Engineer: The binder covers a face of the target made of strands and their connecting loops, with aromatic, aliphatic and charged side chains. The target is a DUF1934 domain-containing protein from Bacillaceae: MCSQPVEQVPVKIKVKTDIRDGSSKDTFELTAFGQYYKKENARFLQYNEEMEEGTVKTIIKISDQDGLILRSGAVKMRLPFQMNKKLRGSYDTPYGVFETATLTKRLDHQFDEQTDIGSIDLLYEMSIQGANSGTYHLVITFQKEEEK

The starting design is a 70-residue minibinder: ELSLVERLRLLLRHVSRKVKDKGPLAKAAIELGNAILDAIENGEYDEDDEDTKELIEYVIIKLAKYEIFQ

A model of the two together, with the target as the first chain:
């Protein structure tokens, strides 16, 4: 009797985040190596980030109608996403505990089942402790790493 | 556990290391945070005053958004 775990595909991940607050915009880019997998009716992307306080593991869960970003390790974060709904989240850090709210304006995703290449386009308004903290535009692309 | 001033000081150090070459929003928040700390150290602001606490909390929130990303 053979029971197989969910297959995780090694991927190269590019994350671009724009934070817009009024007329000003900050852009952040990250290249990471991680894992992609499908489980039930959702797709998962996970990778590690190195922060001065230690390693942070990020898991991004995307289903047809919903998204979720979880971060753990040196910080603990839960950001839920659902189109046109303001959802509460949390962000626990060594420097403080923050209540968040996300109002999702776009949650587009494309996954190529043959090549394990995909993209996520997430646009949301962020509030921290009840204060509008800007509009976040998160674009993630990933592609299967091939060896040989 | 950590006072508001201590949290601001630690967060400023953290964000300054990560964001010093990034964008104008982060730079402005760091400058404001440092100015508040200087004013408290110089005795111009009282850290126990409610208006000062509100200002510190405002800056902490402005800096916290950069903690969400590297």
């Amino acid at each position: 009797m053979c029971s197989q775990p969910v297959e995780q595909v090694p991927v190269k991940i590019k994350v671009k985040t724009d934070i817009r607050d009024g007329s000003s915009k900050d852009t952040f880019e990250l290249t990471a190596f991680g894992q992609y997998y499908k489980k039930e009716n959702a797709r998962f992307l996970q990778y590690n980030e190195e922060m001065e306080e230690g390693t942070v593991k990020t898991i991004i869960k995307i289903s047809d109608q919903d998204g979720l970003i979880l971060r753990s390790g040196a910080v603990k974060m839960r950001l839920p996403f659902q189109m046109n709904k303001k959802l509460r989240g949390s962000y626990d850090t060594p420097y403080g505990v923050f209540e968040t709210a996300t109002l999702t304006k776009r949650l587009d995703h494309q996954f190529d089942e043959q090549t394990d290449i995909g993209s996520i386009d997430l646009l949301y308004e962020m509030s921290i402790q009840g204060a509008n903290s800007g509009t976040y535009h998160l674009v993630i692309t990933f592609q299967k790493e091939e060896e040989k | 556990e950590l006072s508001l001033v201590e949290r601001l000081r630690l967060l400023l150090r953290h964000v300054s290391r990560k964001v010093k070459d990034k964008g104008p929003l982060a730079k402005a928040a760091i400058e404001l945070g440092n100015a508040i700390l200087d004013a408290i150290e110089n005795g111009e602001y009282d850290e126990d005053d409610e208006d000062t606490k509100e200002l510190i909390e405002y800056v902490i929130i402005k800096l916290a958004k950069y903690e969400i990303f590297q």

Analyst: Its helix 1 lies against target loops, the start of helix 2 meets target D26, and helix 3 rests on the strands. All structures and mutation effects here are computed predictions, not measurements.

Engineer: What about G23V with L25F? Binder loop residue G23 grazes target D26, and L25 in helix 2 contacts target D21, S24 and D26.

Analyst: The variant comes out about level, so the start remains the working design. V23 reaches target D26 and F28, and F25 lies along target S24 to D26, without evident benefit from the bulk.

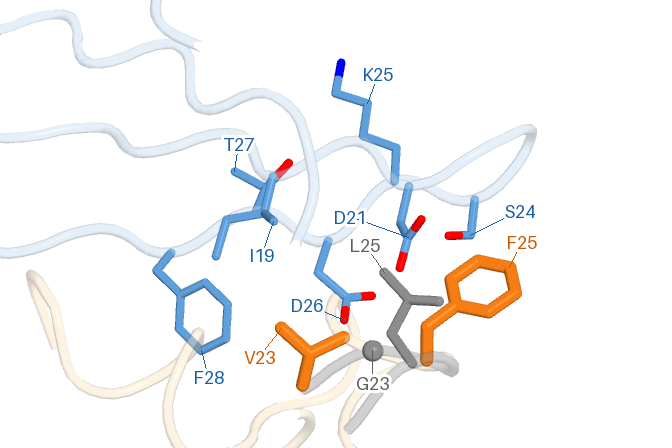
G23V and L25F near target S24, D26 and F28, with old side chains gray, new ones orange and target residues blue. Here and below, any dashes link polar atoms that lie close in one sampled model; some don't hold up in repeat predictions, and the text doesn't count them.

Engineer: And K62P with F69M? K62 in helix 3 forms a salt bridge with target D21, and F69 in the binder's tail contacts target T17, Y136 and L138.

Analyst: The calculation disfavors it and cannot place the binder reliably. Proline may distort the helix, or the aromatic ring may be missed.

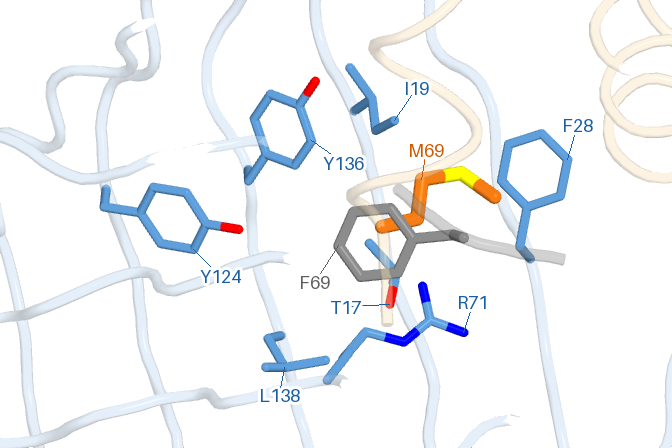
F69M near target T17, Y136 and L138.

Engineer: I60W with Q70K? I60 in helix 3 rests on target F98, while terminal Q70 skims target F28, L30, E49 and M51.

Analyst: The prediction is essentially unchanged, and neither is kept. W60 adds target G96, and K70 makes a backbone hydrogen bond to target R71. Position 60 seems to tolerate a larger hydrophobic group.

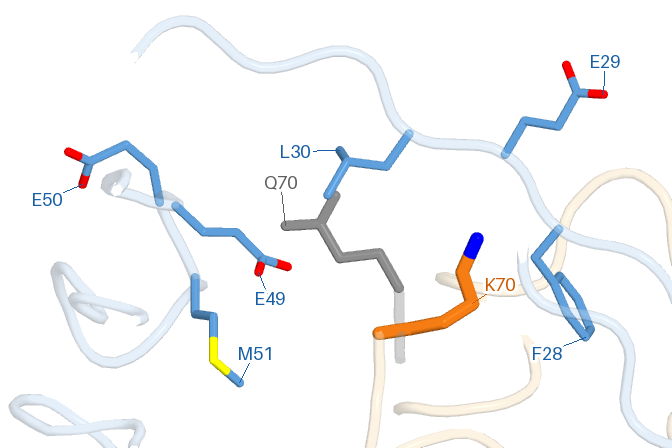
Q70K near target F28, E49 and M51.

Engineer: R17F with K62Q? R17 in helix 1 forms a salt bridge with target E52, as K62 does with target D21.

Analyst: This is predicted to bind better and becomes the working design. F17 has no lasting contact, Q62 only brushes target D21, and binder F69 gains target F28. With both bridges gone, the contacts offer little explanation.

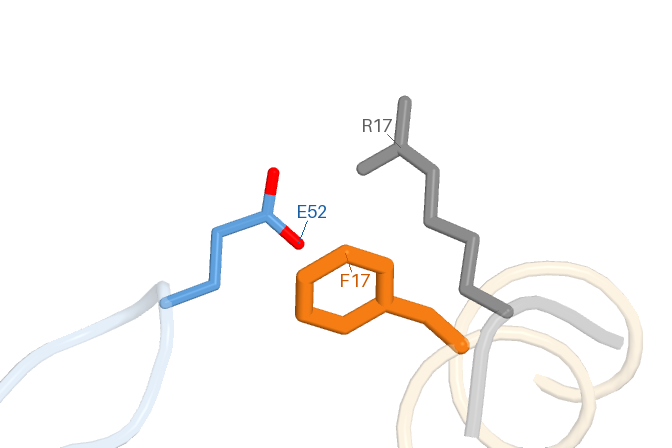
R17F near target E52.

Engineer: H14Y, G23P, E67R and Q70M? H14 in helix 1 hydrogen-bonds to target Y95, E67 in helix 3 to target R71 and Y91, and Q70 to target R71. G23 grazes target D26.

Analyst: It comes out behind. Y14 contacts target E53 and Y95, P23 target D26, and M70 target F28. R67 pairs with target E53 but sits near target R71, so charge repulsion may contribute.

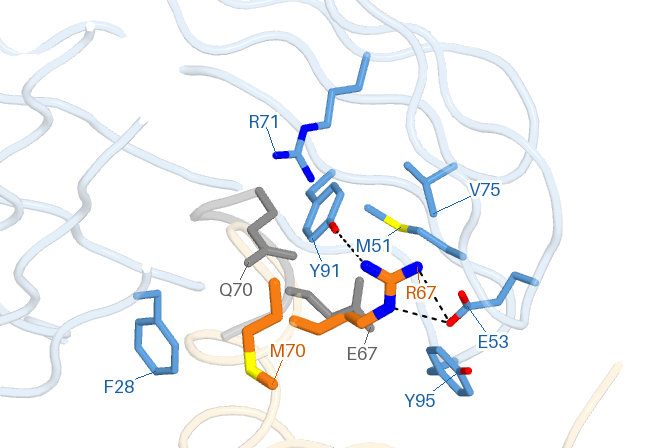
E67R and Q70M near target F28, E53 and R71.

Engineer: L10K with I61E? L10 in helix 1 leans on target Y95, and I61 in helix 3 on target I128 and Q129.

Analyst: Predicted binding is worse. K10 still reaches target Y95, but E61 loses target I128. Charged groups probably suit these hydrophobic contacts poorly.

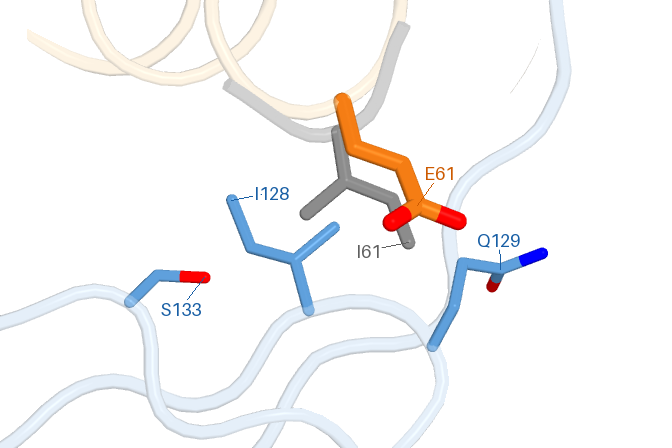
I61E near target I128 and Q129.

Engineer: R7W with L11F, both in helix 1? R7 hydrogen-bonds to the backbone of target Y95, and L11 sits against that tyrosine.

Analyst: The pair is disfavored. Both rings reach target F98, and W7 also covers target Y95 and G96, but binder H14 loses its hold on Y95. The bulk may shift the helix.

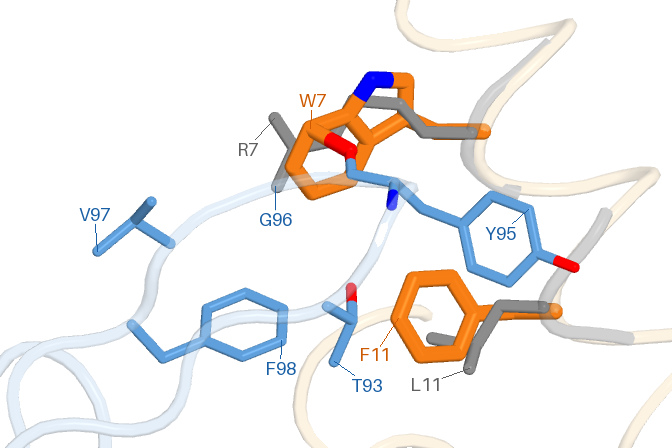
R7W and L11F near target Y95, G96 and F98.

Engineer: What of L10I with L11D? Both leucines contact target Y95.

Analyst: It falls behind in the prediction. Neither replacement keeps a stable contact, and binder H14 loses its hydrogen bond to target Y95. Aspartate is plausibly a poor substitute for leucine against an aromatic ring, though its effect is not isolated.

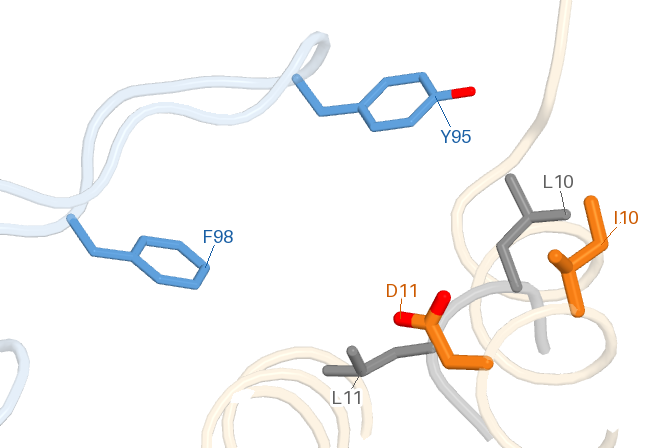
L10I and L11D near target Y95 and F98.

Engineer: R7A, I60L, I68Y and Q70S? R7 bonds to target Y95, I60 touches target F98, and Q70 bonds to target R71. I68, ending helix 3, nestles against target Y91, M126 and I128.

Analyst: This is predicted to bind worse, with no dependable arrangement of the complex. Tyrosine might crowd the site around position 68, but any of the mutations could be responsible.

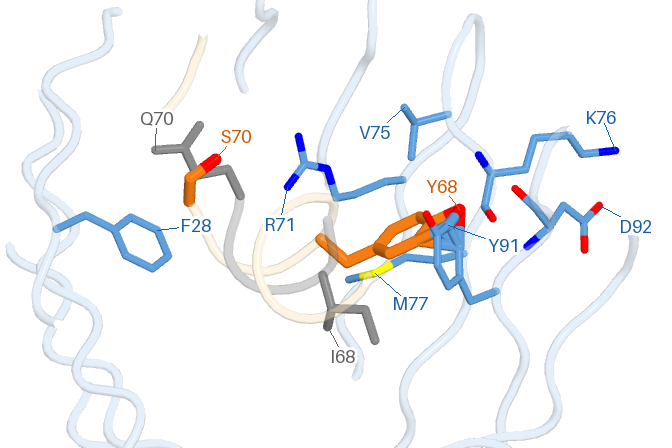
I68Y and Q70S near target R71, M77 and Y91.

Engineer: R7F with A26H? R7 bonds to the backbone of target Y95, and A26 in helix 2 has a backbone hydrogen bond to target D26.

Analyst: The calculation disfavors it. H26 keeps that bond, and F7 lies along target T93 to Y95. Binder L10 and L11 lose target Y95 while binder L4 gains it, suggesting that helix 1 settles differently.

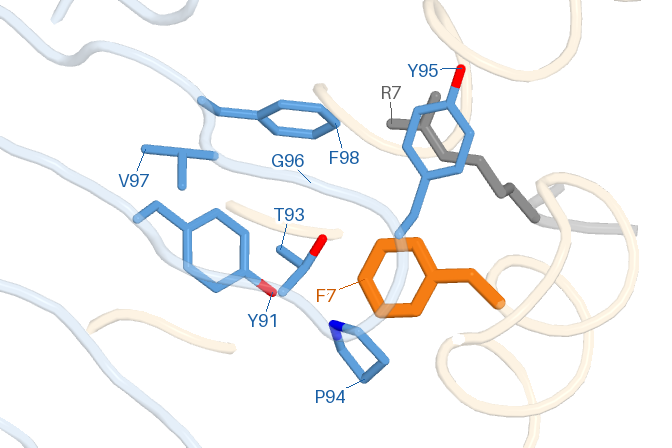
R7F near target T93, P94 and Y95.

Engineer: V19H with Q62K? Binder loop residue V19 rests on target F28, and Q62 brushes target D21.

Analyst: It comes out behind. K62 restores the salt bridge, but H19 scarcely reaches target F28, and binder K65 loses target S133. The bridge apparently cannot make up for the lost packing.

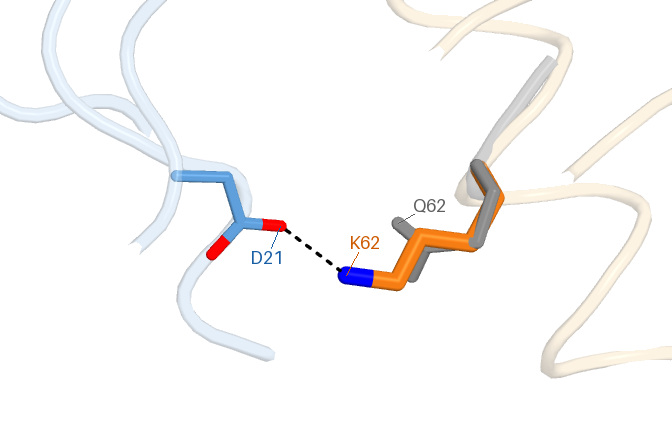
Q62K near target D21.

Engineer: I40V with Y66F? I40 in helix 2 has no consistent target contact. Y66 in helix 3 lies against target I19, D26 and F28, hydrogen-bonding to D26.

Analyst: The calculation favors it, and both mutations enter the working design. F66 keeps those neighbors without the hydrogen bond, and binder L25 gains target I19. A plain ring may suit this partly hydrophobic patch, although V40, still off the interface, could contribute.

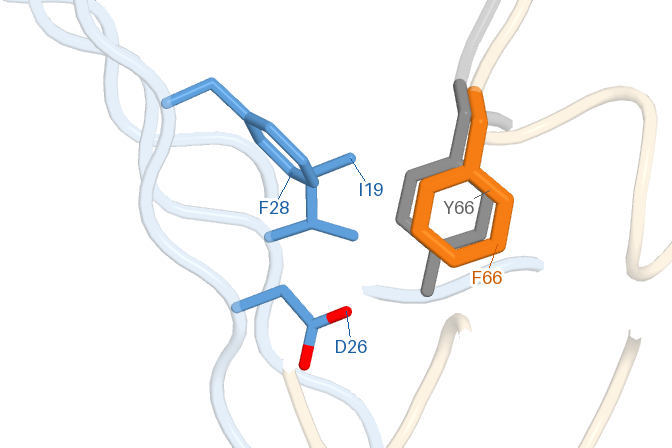
Y66F near target I19, D26 and F28.

Engineer: H14Y with I68M? H14 now bonds to target E53 and touches target Y95, while I68 contacts target Y91, M126 and I128.

Analyst: Predicted binding is worse. Y14 only skims the target, and M68 loses target M126 while gaining a backbone bond to target R71. Binder R7 and K65 also lose hydrogen bonds, which may be part of the cost.

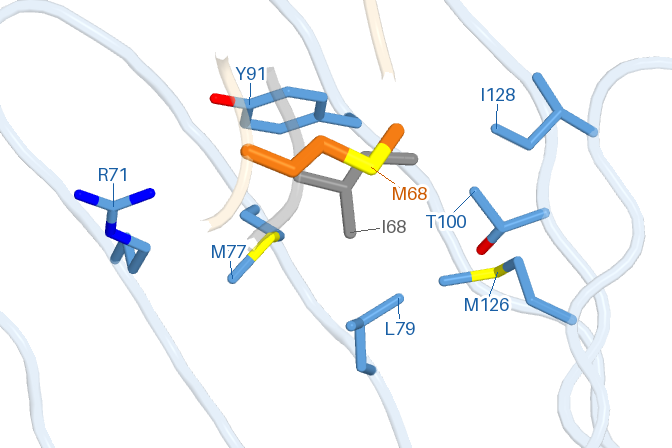
I68M near target R71, Y91, M126 and I128.

Engineer: R7K with I68V? R7 bonds to the backbone of target Y95, and I68 still meets target Y91, M126 and I128.

Analyst: The prediction is about even, so the working design stands. K7 grazes target Y95, and V68 trades target I128 for Y136. The arginine's hydrogen bond looks dispensable.

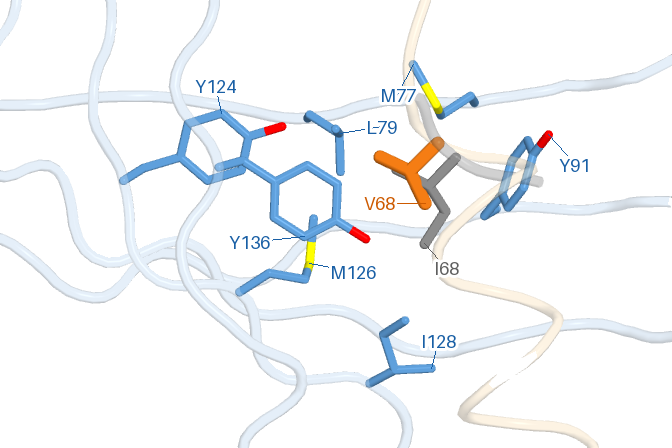
I68V near target Y91, M126 and Y136.

Engineer: L25I, A64I, E67H and I68M? L25 contacts target I19, D21, S24 and D26. In helix 3, A64 touches target F98, E67 target Y91, and I68 target Y91, M126 and I128.

Analyst: This comes out ahead and becomes the working design. I25 adds target R20 and K25, and I64 adds target Y91 and I128. H67 hydrogen-bonds to target E53 and Y91, while M68 reaches target M77 and L79. Fuller hydrophobic packing and removing a negative charge near target E53 may both help, but no mutation can be credited alone.

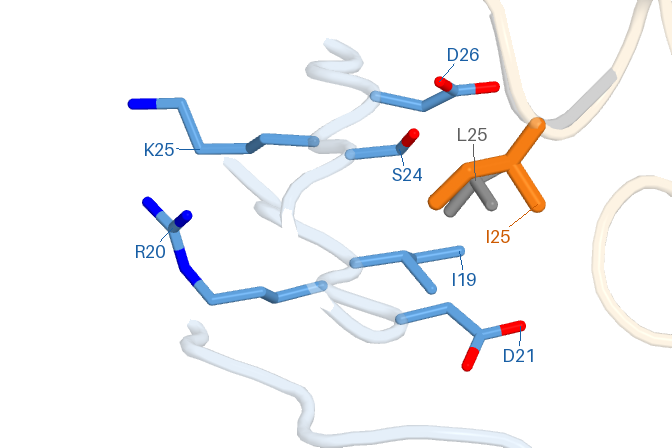
L25I near target I19, R20, K25 and D26.

Engineer: I64S with M68R? I64 contacts target Y91, F98 and I128, and M68 lies against target M77, L79 and Y91.

Analyst: It is predicted to bind far worse, and the binder's placement becomes uncertain. A small polar group and a charged one probably leave this hydrophobic patch poorly matched.

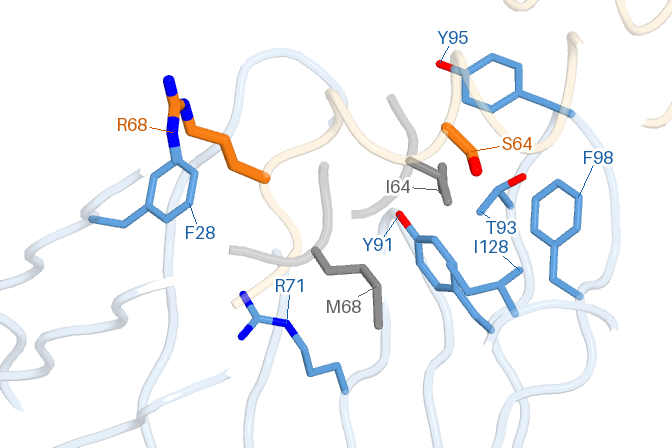
I64S and M68R near target R71, Y91, F98 and I128.

Engineer: L11G with D21Y? L11 leans on target Y95, and the binder's own D21, in a loop, grazes target T27.

Analyst: The pair is disfavored. G11 hardly reaches target Y95, and Y21 only brushes target T27 and F28. Glycine removes packing and may also loosen helix 1.

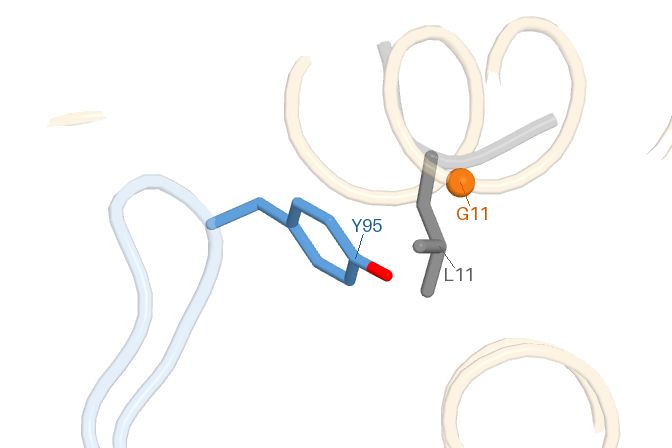
L11G near target Y95.

Engineer: H14Y with I60L? H14 now only skims target E52, E53 and Y95, and I60 rests on target F98.

Analyst: It is predicted to bind better, and both are kept. Y14 settles against target M51, and L60 retains target F98. The earlier variants with H14Y come out behind, but here histidine has no hydrogen bond to give up, which may matter. L60 could also contribute.

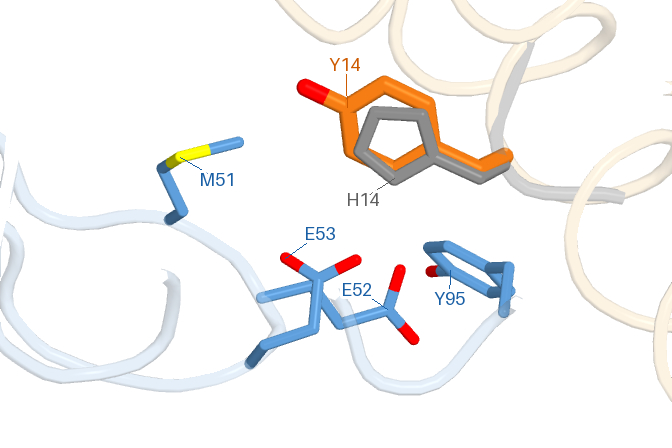
H14Y near target M51, E52, E53 and Y95.

Engineer: Which design is best overall?

Analyst: That one, which is predicted to bind far better than the start. It carries H14Y, R17F, L25I, I40V, I60L, K62Q, A64I, Y66F, E67H and I68M: ELSLVERLRLLLRYVSFKVKDKGPIAKAAIELGNAILDAVENGEYDEDDEDTKELIEYVLIQLIKFHMFQ

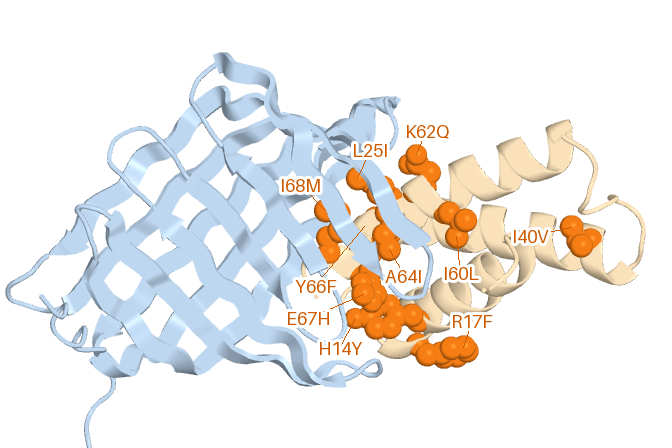
The final complex, with the target pale blue, the binder pale orange and side chains that differ from the start as orange spheres.

Engineer: So what does this target want from a binder?

Analyst: The predictions favor a largely hydrophobic face on helix 3. Aliphatic residues at binder 60, 61 and 64 cover target Y91, F98 and I128, and methionine at 68 reaches target M77. Phenylalanines at 66 and 69 meet target F28 and Y136 respectively, while histidine at 67 supplies hydrogen bonds.

Elsewhere they favor binder leucines 10 and 11 against target Y95, tyrosine at 14 by target M51 in the final setting, valine at 19 on target F28, and isoleucine at 25 with backbone bonds to target D26. The starting salt bridges appear unnecessary.

They disfavor variants with polar or charged residues at binder 10, 11, 61, 64 or 68, aromatics at 7, or proline or glycine at the helical sites tried. Because the mutations come in groups, these preferences are inferences, and the same side chain can fare differently as its neighbors change.